# Recognition of an NFACT RNA-binding domain-containing protein by a minibinder

The target was a bacterial NFACT RNA-binding domain-containing protein, or possibly one domain of it. Its site combined an exposed strand with neighboring glycine- and proline-rich loops, and the binder was a 63-residue miniprotein. All structures described here were computer models, and all outcomes were predicted from them rather than measured.

Target sequence: MGSKGRPYRTLTFDGFEVLVGRGDDDNDALTFEIAEPHDLWLHVAGGTPGSHVIVRNPGRGEVPREVVERAAAAAAWYSKARGAAKVEVHVCRVADVSKPRGAPAGLVQLARWKSVRVRPEVPGREPG

Starting binder: NKGFTLYVRVEKDAVGVSLIAGNTQMILTIARSKERKGKPIIKRIRKADAEKAKKLVLELARL

The two are predicted to dock like this:
Amino acid sequence: MGSKGRPYRTLTFDGFEVLVGRGDDDNDALTFEIAEPHDLWLHVAGGTPGSHVIVRNPGRGEVPREVVERAAAAAAWYSKARGAAKVEVHVCRVADVSKPRGAPAGLVQLARWKSVRVRPEVPGREPG
Amino acid sequence: NKGFTLYVRVEKDAVGVSLIAGNTQMILTIARSKERKGKPIIKRIRKADAEKAKKLVLELARL
């Protein structure tokens, strides 16, 4: 099954599945319907439009730093900050992401986050 | 007394907003369905204006 019919793109970094939303309402479905609480959630900082990026974490442990940085580079690439040399990207658990009361699709609230600074990098095409 | 920071970035085909208030943040990215013109705005806002900014962010998310 090709990725064109899903609301997200799938990548793999060091055995971790990484999901990248395609924008618009697809980001909400990815974050609140597909992702699980122990997964990581990433998004560029500073009000920049960008995709929601999920690092699937079925083992529920700590995701290696190298995986987080590669996922952040993908988040920066799939954002309006793609052309910058370094981009700040927020990182948190999906459990720390919520919708404010009454919020429609596209709006989330973070209870806490960390940030990493990365160069935007196009992810390699992963064969099926 | 932490500040409140509002980021607004309008691009050709998307609008992004971030409102940082204390230890929390609201983040919005929406596709641009109508032409909206404007330059990026980064503004430190007063505490008294923060509740208005939250309402504005919620209203922008419905467009």

The binder's third strand paired through its backbone with target Gly106, Val108 and Leu110, and reached target Asp24. Its first two strands lay over the target loop from Gly46 to Pro49, with the turn between them beside target Lys80. Its helix covered target Pro104 and Leu107. Each variant was made from, and compared with, the working design, meaning the best found so far.

## The strands and an adjoining loop

Q25Y+A61W was predicted to bind more weakly. Binder Gln25, on the third strand, had hydrogen-bonded to target His90 and rested against Trp113, while binder Ala61, on the helix, had met target Pro104 and Leu107. The variant could not be placed reliably. Either aromatic ring may have been too bulky.

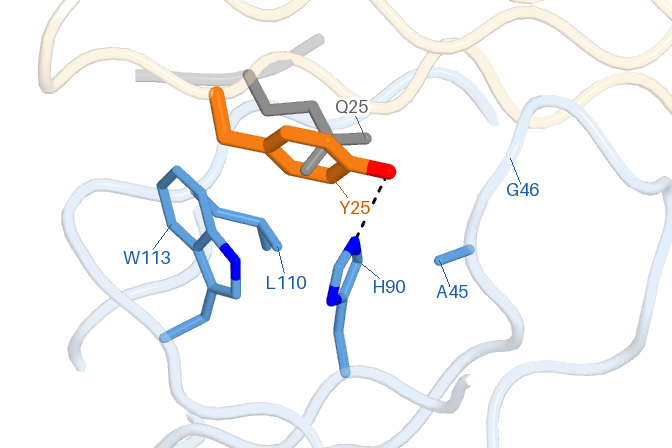
Q25Y beside target Ala45, Gly46, His90, Leu110 and Trp113, with the old side chain gray, the new one orange and target residues blue. Dashes in these pictures mark polar contacts in a single prediction; a bond that most other predictions lack is treated as absent in the text.

G16L reduced predicted binding. On the binder's second strand, Gly16 had only grazed target Gly47 and Pro49. Leucine left the pose uncertain, suggesting that there was little room for a large side chain against this loop.

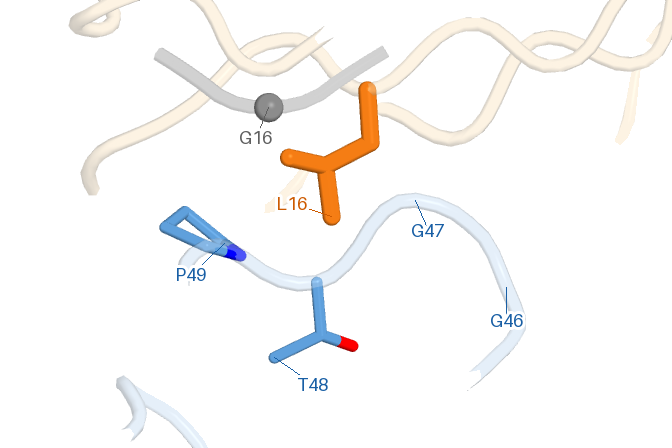
G16L beside the target loop from Gly46 to Pro49.

With S33K, predicted binding was essentially unchanged. Neither serine nor lysine at this binder loop position kept a lasting contact with the target, so the added charge apparently found no partner. The swap was not kept.

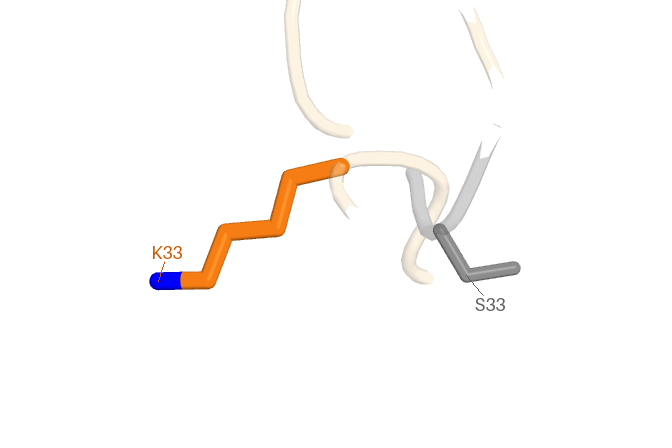
S33K, with no target residue near enough to draw.

## Around target Asp24 and away from the interface

I30H+A31K was predicted to bind more tightly and became the working design. On the binder's third strand, Ile30 had merely brushed target Asp24, whereas His30 hydrogen-bonded to it. Binder Lys31 kept alanine's backbone bond to the same aspartate. Binder Thr29 gained packing and a hydrogen bond at target Gly50, although the helix lost some packing. A donor and a positive charge both plausibly suited an acidic neighbor, but their contributions were not separated.

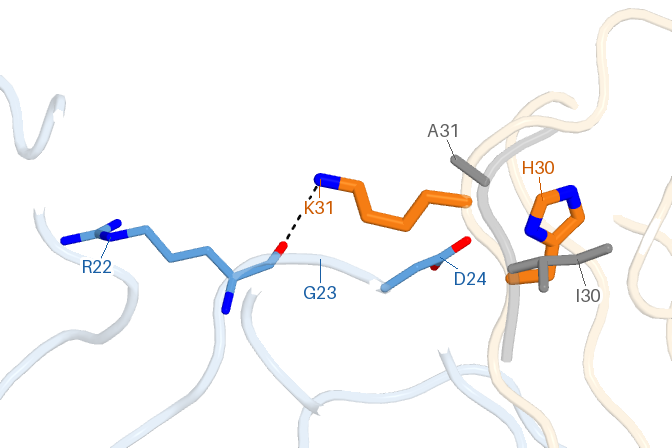
I30H+A31K beside target Arg22, Gly23 and Asp24.

Predicted binding was reduced by T5S+H30F. Binder position 5, on the first strand, made no stable target contact with either residue. Binder Phe30 could not reproduce histidine's hydrogen bond to target Asp24, and binder Thr29 lost its packing against target Gly50. The contacts pointed toward position 30, though this pair could not establish the cause.

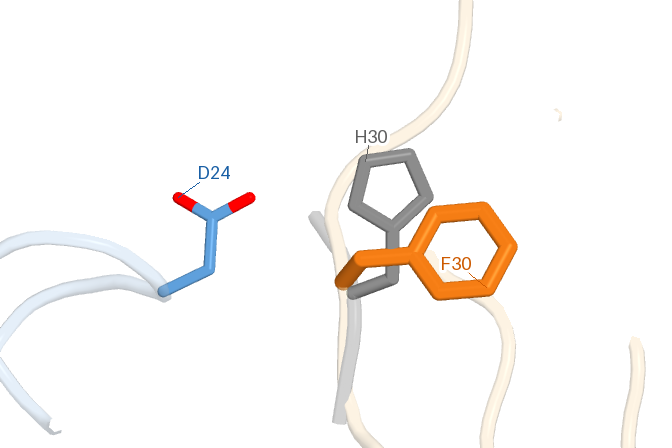
H30F beside target Asp24.

T5D+K47N greatly improved predicted binding, and both swaps were carried forward. Neither binder position 5 nor position 47, in a loop, engaged the target consistently before or after. Elsewhere, binder Arg9 exchanged a hydrogen bond to target Thr48 for one to the backbone of target Lys80, and also packed against that lysine. The swaps made the binder less positive, which might have mattered, but no direct contact of theirs explained the gain.

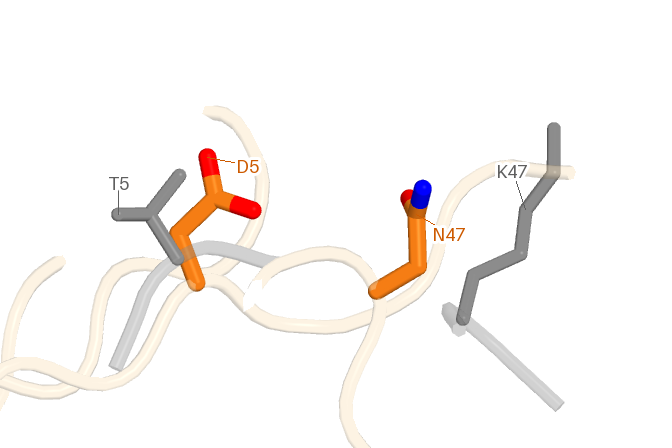
T5D+K47N, with no target residue within drawing range.

## The target's Pro49 loop and the strands around it

A14G was predicted to bind more weakly. Binder Ala14, on the second strand, had rested on target Pro49, which glycine scarcely reached. Removing the methyl group probably cost a small hydrophobic contact and may also have loosened the strand.

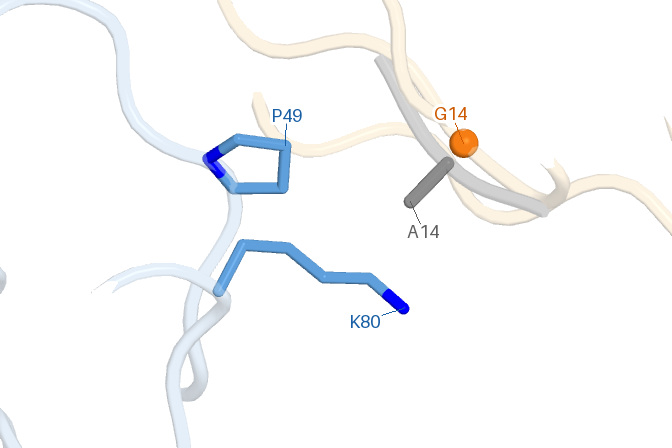
A14G beside target Pro49 and Lys80.

For G16H+Q25K, predicted binding was sharply reduced, and no dependable pose emerged. Histidine introduced a ring where binder Gly16 had skimmed target Gly47, Thr48 and Pro49. Lysine replaced the neutral binder amide that had bonded to target His90. Crowding, a lost polar match or both could have been responsible.

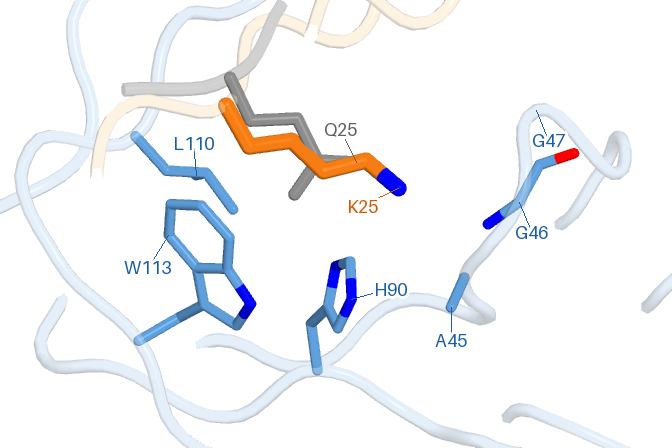
Q25K with target His90, Leu110, Trp113 and Ala45 to Gly47.

A14W was predicted to bind far more weakly. Binder Trp14 touched target Thr48 and Lys80 as well as alanine's partner, Pro49. However, binder Arg9 lost its packing on target Thr48 and Pro49 and its bond to the Lys80 backbone. The indole seemed to displace a more useful neighbor. Together with the glycine result, this suggested that a methyl group fitted the space well.

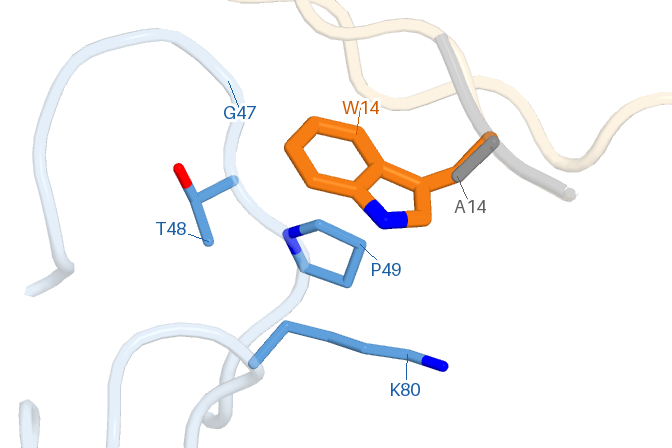
A14W beside target Gly47, Thr48, Pro49 and Lys80, with the old binder laid onto the new pose.

V8Q+H30N reduced predicted binding. Binder position 8, on the first strand, remained at the fringe of target Gly47. Binder Asn30 lost the hydrogen bond and packing that histidine had made with target Asp24. Asparagine is also a donor, so reach or geometry may have mattered, although replacing a strand-favoring valine could have contributed.

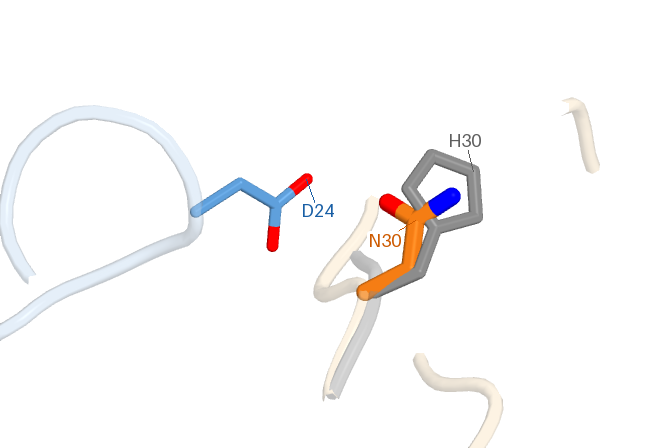
H30N beside target Asp24.

Weaker binding was predicted for R9V+V17Y. On the binder's first strand, Val9 lay against target Gly47, Thr48 and Pro49 but lacked arginine's contacts with Lys80. On the second, Tyr17 formed a backbone hydrogen bond with target Gly47, which valine had hardly touched. That bond apparently did not offset the losses, which included the contact of binder Val57 with target Leu107.

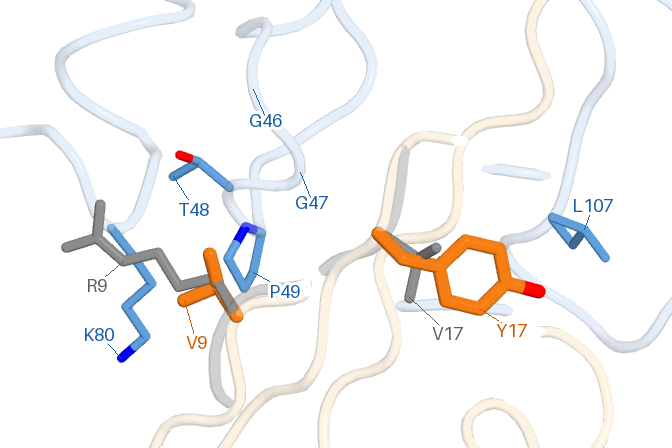
R9V+V17Y with target Gly46 to Pro49, Lys80 and Leu107.

## The binder's first strand, helix and loops

V10I improved predicted binding and entered the working design. Neither residue at this first-strand position held a steady contact with the target, and binder Lys31 lost its packing on target Gly23. The contacts did not explain the gain, though the extra carbon may have improved packing within the binder.

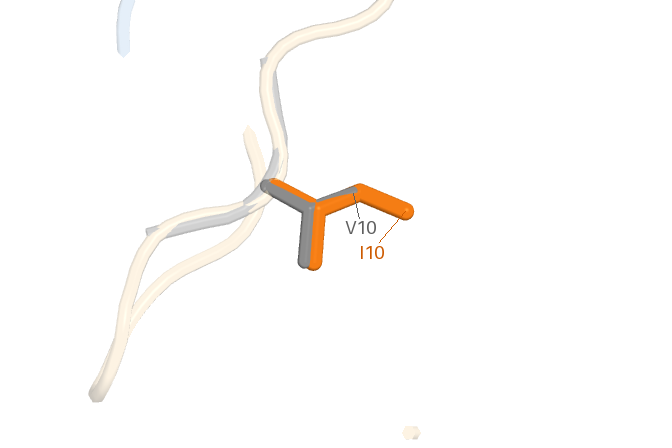
V10I, with no target residue close enough to show.

V8L+L58P was predicted to bind more weakly. Binder Leu8, like valine, only brushed target Gly47. On the helix, Pro58 gave up leucine's contact with target Pro104, while binder Val57 and Ala61 lost their packing on target Leu107 and Pro104, respectively. Proline lacks the backbone hydrogen that a helix uses for bonding, so local distortion was a plausible cause.

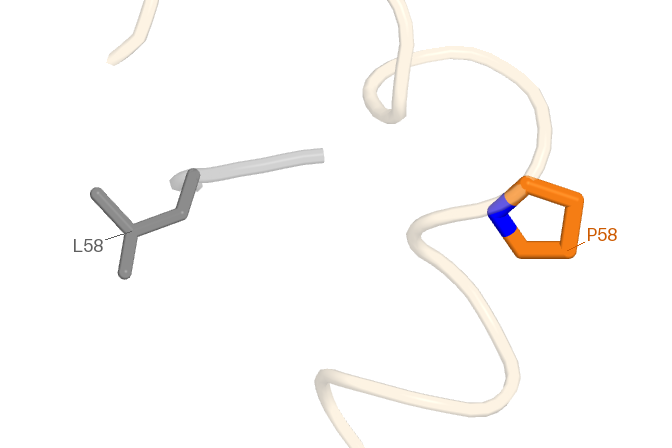
L58P, with the old binder laid onto the new pose and no target residue near enough to draw.

R9Y greatly reduced predicted binding. Binder Tyr9 still met target Pro49 and Lys80, but lost arginine's packing on Thr48 and its bond to the Lys80 backbone. Binder Glu11 also lost contact with that lysine. As with valine, the replacement seemed unable to match arginine's long, flexible chain and hydrogen-bonding tip.

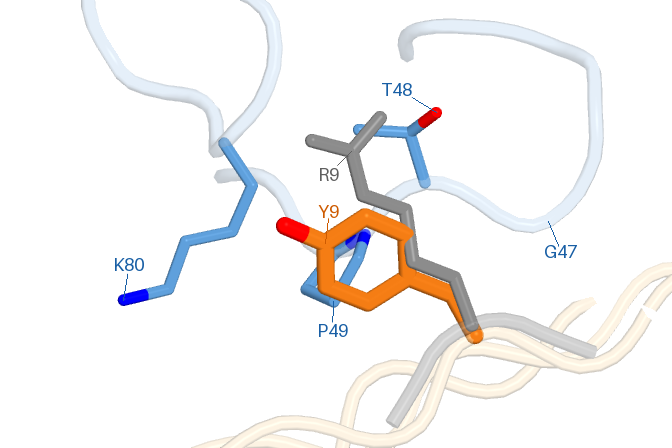
R9Y beside target Gly47, Thr48, Pro49 and Lys80.

Much weaker binding was predicted for E11N+N23L, a pair of swaps in binder loops. Binder Glu11 had lain against target Lys80, and binder Asn23 had skirted target Leu110 to Trp113. Removing a negative charge near the lysine may have hurt, but the modeled complex was too uncertain to assign a cause.

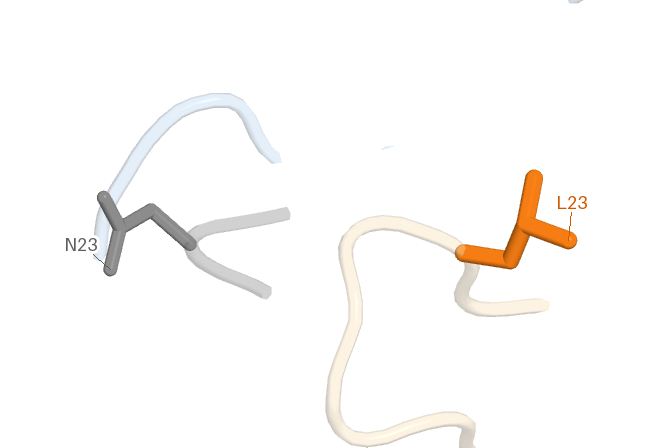
N23L, with the variant laid onto the earlier design's pose and no target residue close enough to draw.

## Along the binder's third strand

H30F alone was predicted to bind far more weakly. Binder Phe30 lost histidine's bond and packing with target Asp24, and binder Thr29 lost both kinds of contact with target Gly50. This variant isolated position 30 and suggested that an aromatic ring was insufficient there without histidine's polar nitrogens.

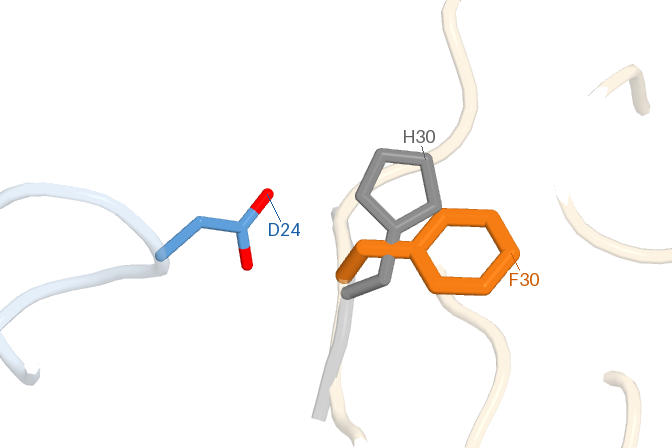
H30F with target Asp24.

With A14F+Q25S, predicted binding was greatly reduced, and the binder found no convincing placement. Phenylalanine may have crowded the spot where binder Ala14 had met target Pro49. Serine was probably too short to replace binder Gln25 against target His90 and Trp113. The two effects could not be separated.

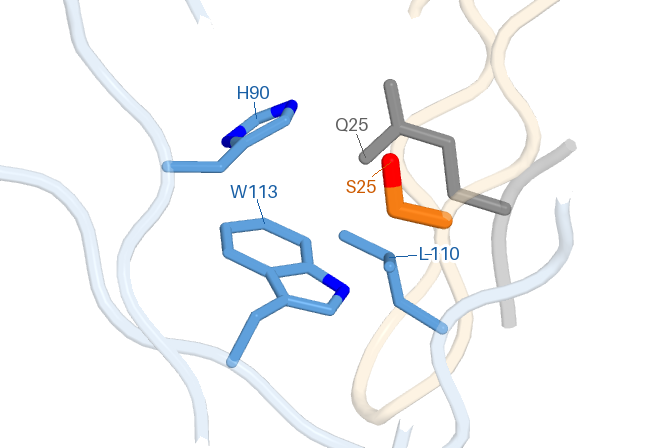
Q25S beside target His90, Leu110 and Trp113.

I27Y sharply reduced predicted binding. Binder Ile27 had nestled against target Trp41, His43 and Leu110 while its backbone paired with Val108. Tyrosine yielded no trustworthy pose, perhaps because its long, hydroxyl-bearing ring could not fit this largely hydrophobic patch while the strands stayed paired.

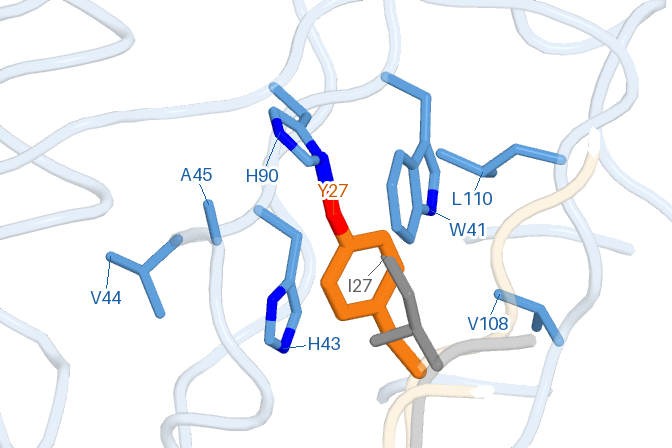
I27Y among target residues including Trp41, His43, His90, Val108 and Leu110.

M26Y+I27M was predicted to bind much more weakly. Binder Tyr26 kept methionine's contact with target Gln109 and added Pro100. Binder Met27 kept isoleucine's partners and added target His90, while binder Val57 lost target Leu107. These changes did not readily explain so large a decline. The tyrosine may have disturbed the helix, or flexible methionine may have fitted less well than branched isoleucine.

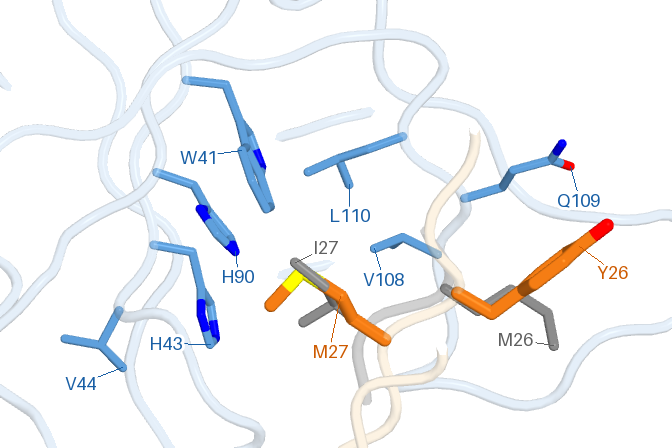
M26Y+I27M among target residues including Trp41, His43, His90, Gln109 and Leu110.

## The interface as a whole

The best design carried T5D+V10I+I30H+A31K+K47N. It was predicted to bind far more tightly than the starting binder, and its interface was modeled with confidence.

Final binder: NKGFDLYVRIEKDAVGVSLIAGNTQMILTHKRSKERKGKPIIKRIRNADAEKAKKLVLELARL

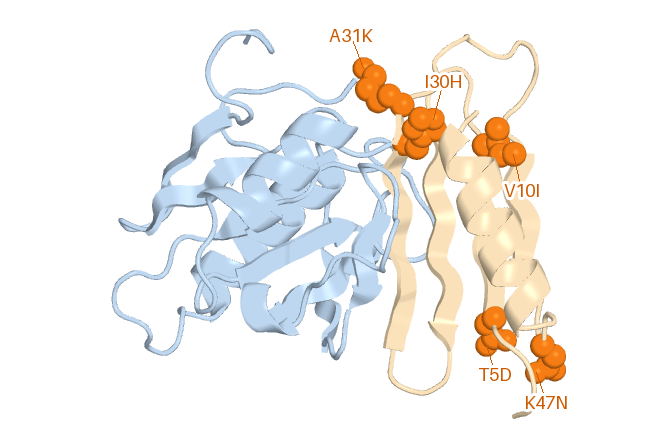
The final complex, with the target pale blue, the binder pale orange and side chains that differ from the start as orange spheres.

The predictions favored a binder strand paired with target Gly106, Val108 and Leu110, with side chains matched to each neighbor. Binder Gln25 offered an amide to target His90, and binder Ile27 set a branched hydrophobic group against target Trp41, His43 and Leu110. Binder Thr29 hydrogen-bonded to target His43 and Gly50, and binder His30 presented a polar ring to target Asp24.

Around target Pro49, the models favored small binder residues, alanine at 14 and glycine at 16. Near target Lys80, they favored binder Arg9 reaching the backbone, alongside acidic Glu11 and Asp13. An intact binder helix laid nonpolar Val57, Leu58 and Ala61 over target Pro104 and Leu107. Outside the interface, binder Ile10 and the pairing of Asp5 with Asn47 improved predicted binding for reasons that remained unclear.

The predictions argued against bulky side chains at binder positions 14 and 16, tyrosine at 9 or 27, and phenylalanine at 30. Replacing Gln25 or putting proline in the helix also fared poorly, though only in combined swaps. Added contacts did not ensure tighter predicted binding, particularly when they came at the expense of existing ones.